An antibody Fv against methylmalonyl-CoA epimerase

The surface this antibody covers on methylmalonyl-CoA epimerase centres on an exposed helix and the loop that follows it, with the enzyme's N-terminal segment lying alongside. It offers small hydrophobic side chains, accessible backbone and scattered charges. Every structure and binding outcome here comes from prediction, and none has been measured.

Target sequence: MGNDTGPEWETLILGIDHVGIAVPDLDTGRNLFEGVLGLRQHHAETNETQGVSESMIAFPDQGAEIQLLAPLGPDTPIGKFLNTRGPGIQQLALRVSDVELVAAQIRAQGIRMLYDTARVGTAGSLVNFAHPADCGGVLIEFVQHG

Starting Fv: VH: QVQLQQSRAELARPGASVKMSCKASGYTFKVFIIQWVKQRPGQALEWIGYIITTGVITKNNQKFKDKATLTADKSSSTAYMQLSSLTSDDSAVYYCARQENDNDYWGQGTTLTVSS VL: DIVLTQSPAILSVTPGDSVSLSCRASQSVGSFLHWYQQRSHESPRLLITYASTLQSGIPSRFSGNGSGTDFTLNINSVETEDFGMYFCQQTLNGNYTFGGGTKLEIK

The predicted pose of the binder on its target:
């Protein structure tokens, strides 16, 4: 119908990759998810440039994960989030088959992407983000695994 | 210094078809959106549609669904627009434009004259 | 389709005057509203994105404001190079439309 063409969204957005949760410190978040809920951290890293420590918590089905995000200081992105919004869900990450194609389609809908081209993320993944002002205040990440 | 170079002016008869090109040059991203815009003399800008060049994804203004067909050749970084069943109302300048987050690039326009 | 109504259609001013150009949408477009300038015999040029973000290389005498349905482009102290057409465009949901334009002309 008309000249609308291209791959269906079903082949581009594959699932939820992770939910990022801002916490005041990783121990507080891990006590909940590991101590109370019985889940397991399988990865942790610190990014001094972004001022964040993170803990990736896996589920038994090895699907979507919880990413805990603790700030290394108040002037960091996560520190600012905590100061204005408090602890809570900071981002939703969607796993995609082609991050550049998804970004172009999102831009065509009028939504800004944070980067012109994808950036390297965790474990060599490729990532980009939709601007939260254009997404109802939600930071949506698109992640392509190799 | 991205540039969009559009094809030469066209003269056509009613009922014919024409195909215009828009070639990107300079430092370019592999994935980009080219929109096409019509402007008759003294008139407003009118959006025709866009194409996303890497996936050949297109969307047309409903008004132009049977008039304009958008295609692209990824290897040459060139977008095309074919206008069919030409009438005098199709006489206009046609622009291609590439839009990015912070940058705006327009071709110089292609003038189409449809006359008997 | 979302209709953008620009007013006035023609605005006659003397260089040095300050002006405001209006763009009204038939339904909310949030902040997905952009402004273009087109001088005689030239391609359009993007001035403002997302209602209020000034593009690189555009003089600071241009500014934009508004959200939802009512948007304004402001030009402080019009210069001779500013005369020409001004169009608003909305990009909500990938169905782009342009307004009818405002002609800024010398008095």
């Amino acid at each position: 119908m008309g000249n609308d063409t291209g791959p269906e969204w079903e082949t581009l957005i594959l699932g939820i990759d992770h939910v990022g949760i801002a916490v005041p410190d990783l121990d507080t978040g891990r006590n909940l998810f590991e101590g109370v809920l019985g889940l397991r951290q399988h990865h942790a890293e610190t990014n001094e440039t972004q001022g964040v420590s993170e803990s990736m918590i896996a589920f038994p089905d090895q699907g979507a994960e919880i990413q805990l995000l603790a700030p290394l200081g108040p002037d960091t992105p996560i520190g600012k989030f905590l100061n204005t919004r408090g602890p809570g869900i900071q981002q939703l990450a969607l796993r995609v088959s082609d991050v550049e194609l998804v970004a172009a389609q999102i831009r065509a809908q009028g939504i800004r992407m944070l980067y012109d081209t994808a950036r390297v993320g965790t474990a060599g993944s490729l990532v980009n983000f939709a601007h939260p002002a254009d997404c109802g205040g939600v930071l949506i990440e698109f992640v392509q695994h190799g | 210094q991205v540039q969009l170079q559009q094809s030469r002016a066209e003269l056509a008869r009613p009922g014919a078809s024409v195909k215009m090109s828009c070639k990107a040059s300079g430092y370019t991203f592999k994935v980009f959106i080219i929109q096409w815009v019509k402007q008759r003399p003294g008139q407003a800008l009118e959006w025709i549609g866009y194409i996303i060049t890497t996936g050949v994804i297109t969307k047309n203004n409903q008004k132009f669904k049977d008039k304009a067909t958008l295609t692209a050749d990824k290897s040459s970084s060139t977008a095309y627009m074919q206008l069919s069943s030409l009438t005098s109302d199709d006489s206009a300048v046609y622009y291609c434009a590439r839009q990015e987050n912070d940058n705006d690039y327009w071709g110089q326009g292609t003038t189409l004259t449809v006359s008997s | 389709d979302i209709v953008l109504t620009q007013s006035p259609a023609i605005l006659s001013v003397t260089p040095g005057d300050s002006v405001s150009l209006s763009c009204r949408a038939s339904q909310s477009v949030g902040s997905f509203l952009h402004w273009y300038q087109q001088r005689s015999h030239e391609s359009p040029r993007l001035l403002i994105t997302y209602a209020s973000t000034l593009q690189s290389g555009i003089p600071s005498r241009f500014s934009g404001n508004g959200s939802g349905t009512d948007f304004t482009l402001n030009i402080n102290s019009v210069e001779t190079e500013d005369f020409g057409m001004y169009f608003c465009q909305q990009t909500l949901n990938g169905n782009y439309t342009f307004g009818g334009g405002t002609k800024l002309e010398i008095k």

Numbering is sequential along each chain. Antibody residues carry the prefix VH or VL, and unprefixed residues belong to the target. At the outset, VH I33, VH Y50, VH I52 and VH I57 lie against the helix, VH T58 pairs with the N-terminal backbone, and the VL loops meet the end of the helix around Q109 and G110. Each variant is made from the best design so far, the baseline.

Versus the baseline, VH V56D with VH T58K is predicted to bind about equally well. VH D56 loses the backbone hydrogen bond that valine made to T5. VH K58 gives up threonine's bonds to N3 and T5 except for the backbone pairing with T5, and VH K59 comes off D4. That pairing may be enough to hold this edge. Neither swap is kept.

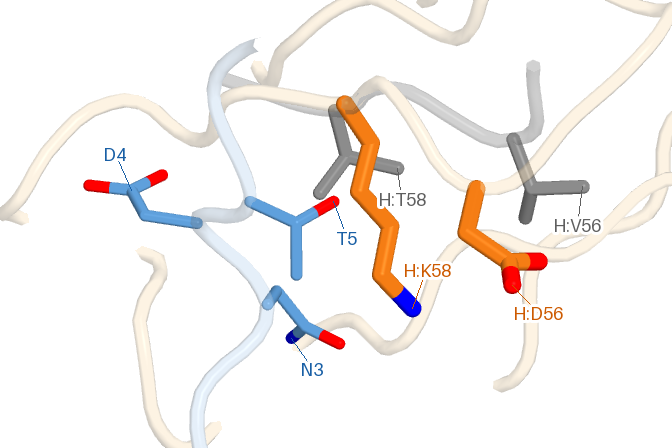
VH T58K and VH V56D beside target N3, D4 and T5, with old side chains gray, new ones orange and target residues blue. The close-ups each come from a single predicted structure, whose polar contacts are dashed; the text counts only contacts that most of the models share.

Our model estimates that VH Y50W with VL Y50S greatly diminishes binding. VH Y50 normally rests on A108 and hydrogen bonds to Q109, while VL Y50 bonds to the G110 backbone and lies against R112. Tryptophan is bulkier and lacks the hydroxyl, and serine has far less reach. Either could be responsible, but the variant cannot be placed reliably, so its contacts are unknown. The baseline stands.

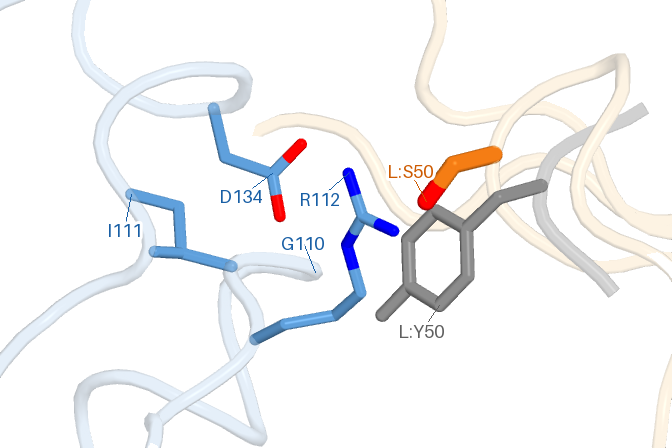
VL Y50S beside target G110, I111, R112 and D134.

Pairing VH V56F with VL Y50D seems to hurt predicted binding badly, and no trustworthy pose emerges. VH V56 bonds to T5 through its backbone, which phenylalanine could in principle preserve. Aspartate might look like a partner for R112, but it probably cannot replace a ring that lies along the arginine and carries a hydroxyl out to G110. Both swaps are dropped.

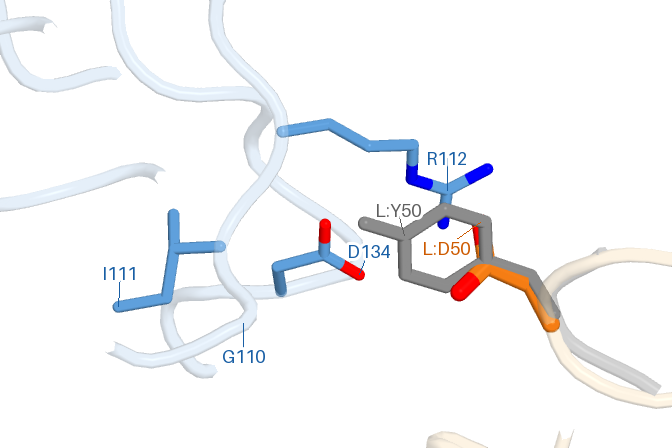
VL Y50D laid onto the baseline pose, near target G110, I111, R112 and D134.

Compared with the baseline, VH K59R with VL Y50V is predicted to bind far worse and is also dropped. Arginine preserves the positive charge that VH K59 holds against D4, whereas valine removes both the ring and the hydroxyl that meet R112 and G110. Without a dependable structure I can only infer that hydrophobicity alone is insufficient at VL position 50.

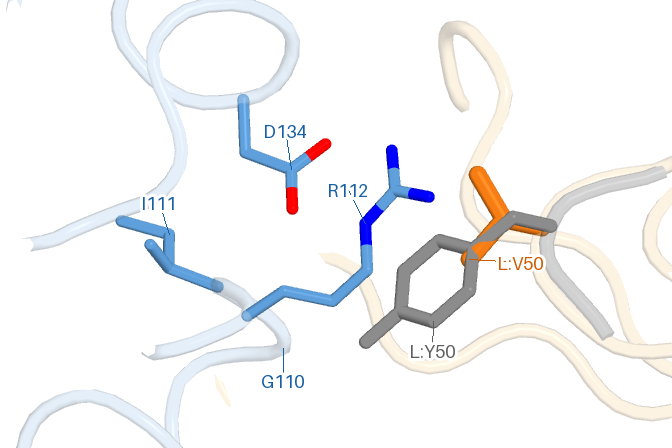
VL Y50V laid onto the baseline pose, near target G110, I111, R112 and D134.

The model estimates that VH I33V with VH D104A boosts binding, and this becomes the baseline. The shorter valine stays on A108 but no longer reaches R107. VH position 104 makes no steady target contact as either aspartate or alanine. Removing a charge might alter the CDR-H3 loop, but the contacts do not explain the gain, and neither swap can be credited alone.

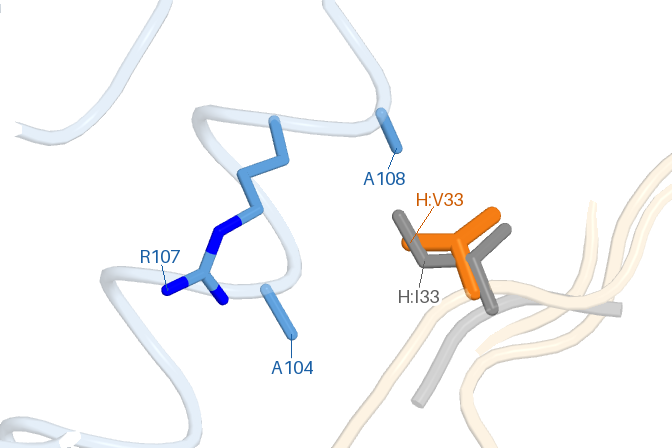
VH I33V beside target A104, R107 and A108.

VL G94Y with VL Y96F seems, by computation, to hurt binding severely, leaving the pose unresolved. In the baseline, VL G94 just grazes A108 and Q109, so a tyrosine may not fit there. VL Y96 sits on A108 and hydrogen bonds to its backbone, a bond that phenylalanine's side chain cannot make. The pair is discarded.

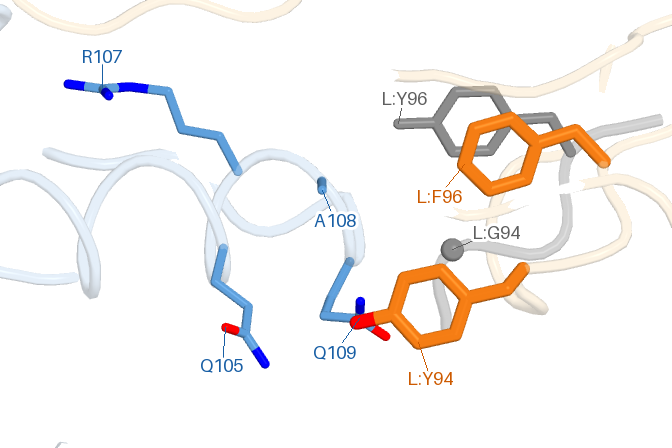
VL Y96F and VL G94Y laid onto the baseline pose, near target Q105, R107, A108 and Q109.

Against the baseline, VH I57V with VL Y50D is expected to bind far worse, and it has no reliable pose. VH I57 nestles among G6, P7, L101 and Q105, bridging the N-terminal segment and the helix. Valine might loosen that packing, but VL Y50D has already appeared in a large loss and could account for this one too. Neither is retained.

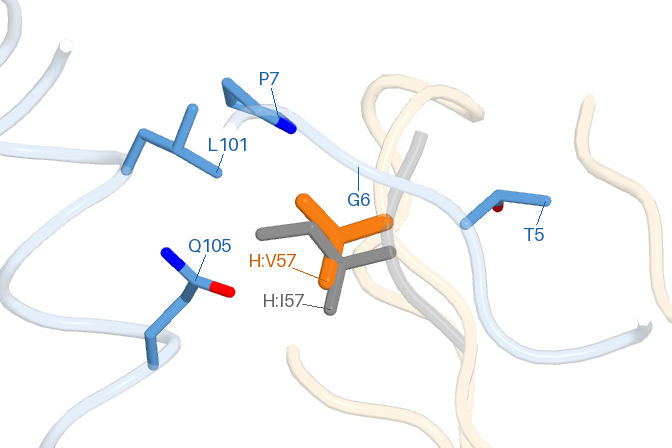
VH I57V among target G6, P7, L101 and Q105.

Our model has VH I52T with VL L92H sharply diminishing binding, so the baseline holds. VH I52 covers A104 and Q105, where threonine would offer a smaller, more polar surface. VL L92 only brushes Q109, though histidine could disturb its own loop. With no credible placement for the variant, I suspect lost helix packing but cannot separate the swaps.

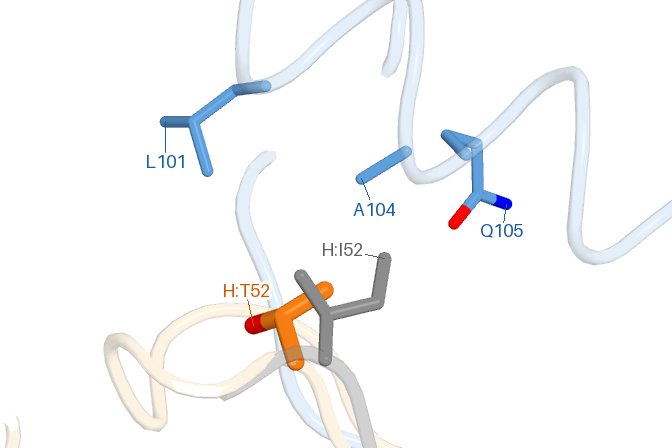
VH I52T beside target L101, A104 and Q105.

VH I57S with VL G94Y appears very damaging to predicted binding and is set aside. Serine would leave much of the space between P7 and L101 unfilled, while tyrosine again adds bulk near A108 and Q109. Both positions have figured in earlier losses, always with another swap, and this pose is too uncertain to show which matters more.

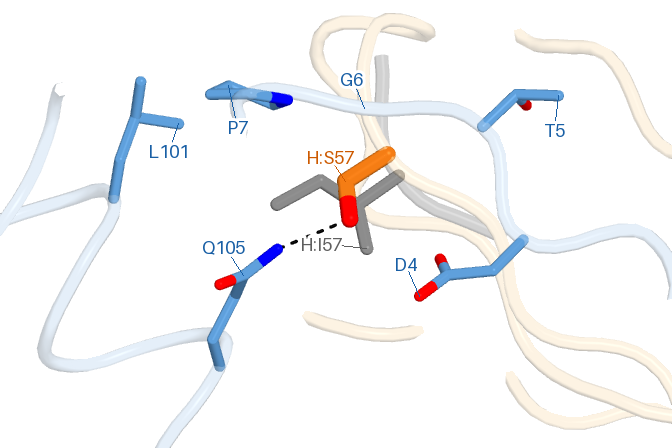
VH I57S among target G6, P7, L101 and Q105.

Versus the baseline, VH T58K with VH K59R is computed to bind about as well. VH R59 stays against D4 and adds a salt bridge, and VH V56 picks up G6. VH K58 rests on T5 and keeps the backbone pairing, but threonine's other hydrogen bonds go, as do those from VH N60 to D4 and VH A68 to N3. Gains and losses may cancel, and the baseline is unchanged. Tolerance of VH K59R here also points to VL Y50V as the trouble in their earlier pairing.

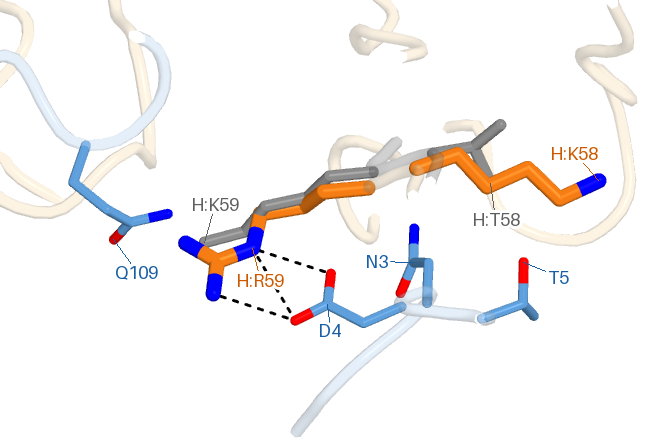
VH T58K and VH K59R beside target N3, D4, T5 and Q109.

The model estimates that VH T54S with VH N103R improves binding, and both are carried forward. VH position 54 only skims L101 before and after. VH N103 has no steady partner, but the longer, positive arginine forms a salt bridge with D116. Elsewhere, VL G94 gains a backbone pairing with Q109, while VH K30 leaves T117 and VH V56 loses its bond to T5. The salt bridge is the likeliest contributor, though it is not tested alone.

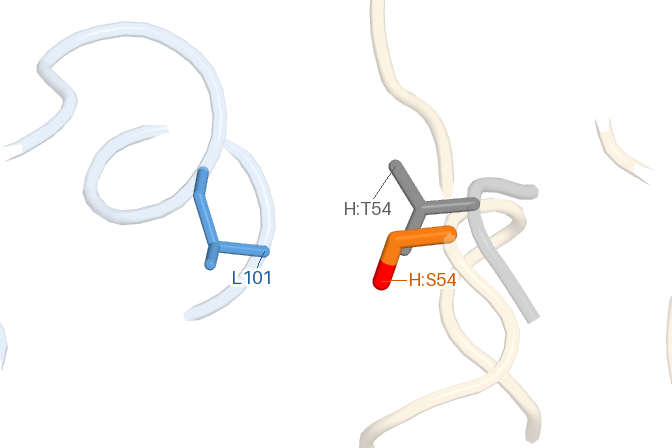
VH T54S beside target L101.

VH S54P with VL G94R seems to hurt modelled binding greatly, giving no convincing pose. VH S54 hardly meets L101, but proline could distort its loop. VL G94 now pairs with the Q109 backbone, a close approach that may depend on glycine's small size and flexibility. Both swaps are rejected.

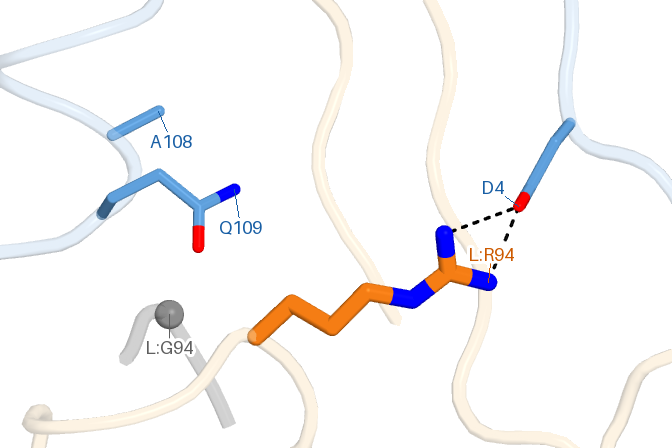
VL G94R near target D4, A108 and Q109.

Relative to the baseline, VH R103Y with VL F32K is predicted to bind worse and is not kept. Tyrosine loses the D116 salt bridge and finds no steady replacement. VL K32 settles on G110 instead of D134, where phenylalanine lay, despite the opportunity to pair charges. The VL G94 backbone pairing with Q109 also gives way to a different hydrogen bond. This fits a useful role for the arginine, although losing the aromatic ring may matter too.

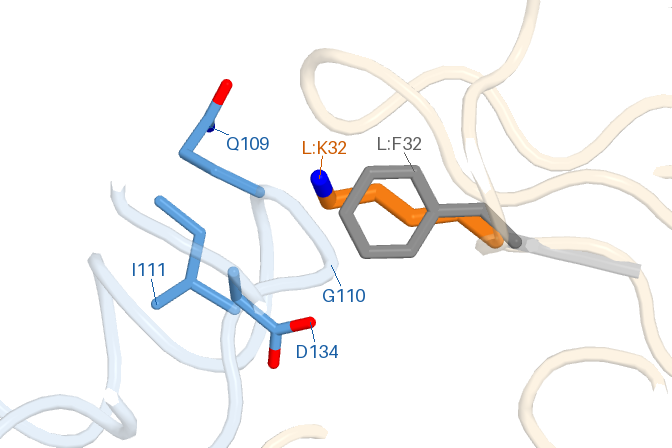
VL F32K beside target Q109, G110, I111 and D134.

Our model estimates that VH V33I with VL Q55H boosts binding, making it the new baseline. Valine touches A104 and A108, whereas the restored isoleucine touches R107 and A108. VH E100 and VH N101 also close against R107, the glutamate forming a salt bridge. VL position 55 has no steady target contact either way. Better enclosure of R107 is a plausible reason, but the opposite swap at VH position 33 also accompanied a gain, so isoleucine is not clearly superior by itself.

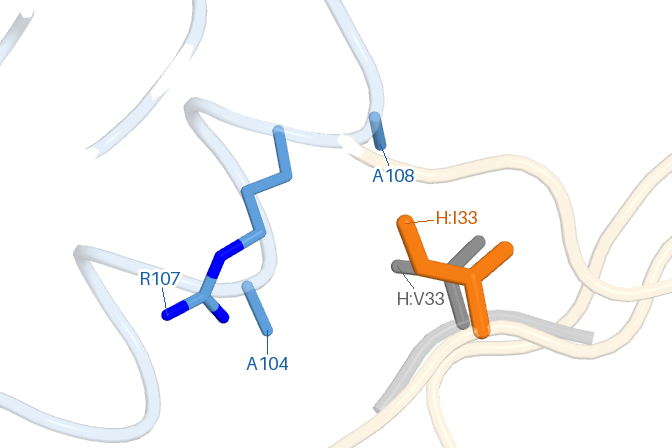
VH V33I beside target A104, R107 and A108.

That variant is the best overall, differing from the start by VH T54S, VH N103R, VH D104A and VL Q55H. It is predicted to bind far better than the starting Fv, with moderate confidence in the modelled interface.

Final Fv: VH: QVQLQQSRAELARPGASVKMSCKASGYTFKVFIIQWVKQRPGQALEWIGYIITSGVITKNNQKFKDKATLTADKSSSTAYMQLSSLTSDDSAVYYCARQENDRAYWGQGTTLTVSS VL: DIVLTQSPAILSVTPGDSVSLSCRASQSVGSFLHWYQQRSHESPRLLITYASTLHSGIPSRFSGNGSGTDFTLNINSVETEDFGMYFCQQTLNGNYTFGGGTKLEIK

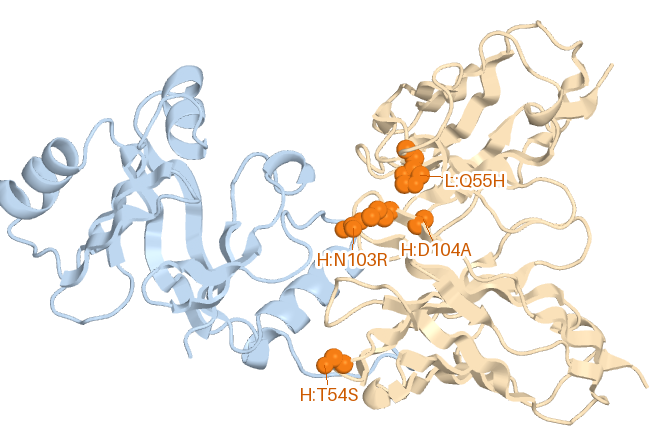
The whole final complex, with the target pale blue, the binder pale orange and side chains that differ from the start as orange spheres.

Against this target, the predictions favor hydrophobic cover for the helix, with VH I52, VH I57 and either isoleucine or valine at VH position 33. Around the end of the helix they favor tyrosines that combine packing with hydrogen bonding, namely VH Y50, VL Y96 and especially VL Y50, with aromatic VL F32 nearby. The preferred charges have specific partners, VH R103 with D116 and VH E100 with R107. The N-terminal edge seems more forgiving, with the backbone pairing of VH position 58 and T5 surviving a side-chain change.

Because swaps came in pairs, individual preferences remain inferences. Still, the predictions argue against small or acidic replacements for VL Y50, bulk at VL G94, shortening the VH CDR-H2 isoleucines, proline at VH position 54 and giving up the positive charge facing D116.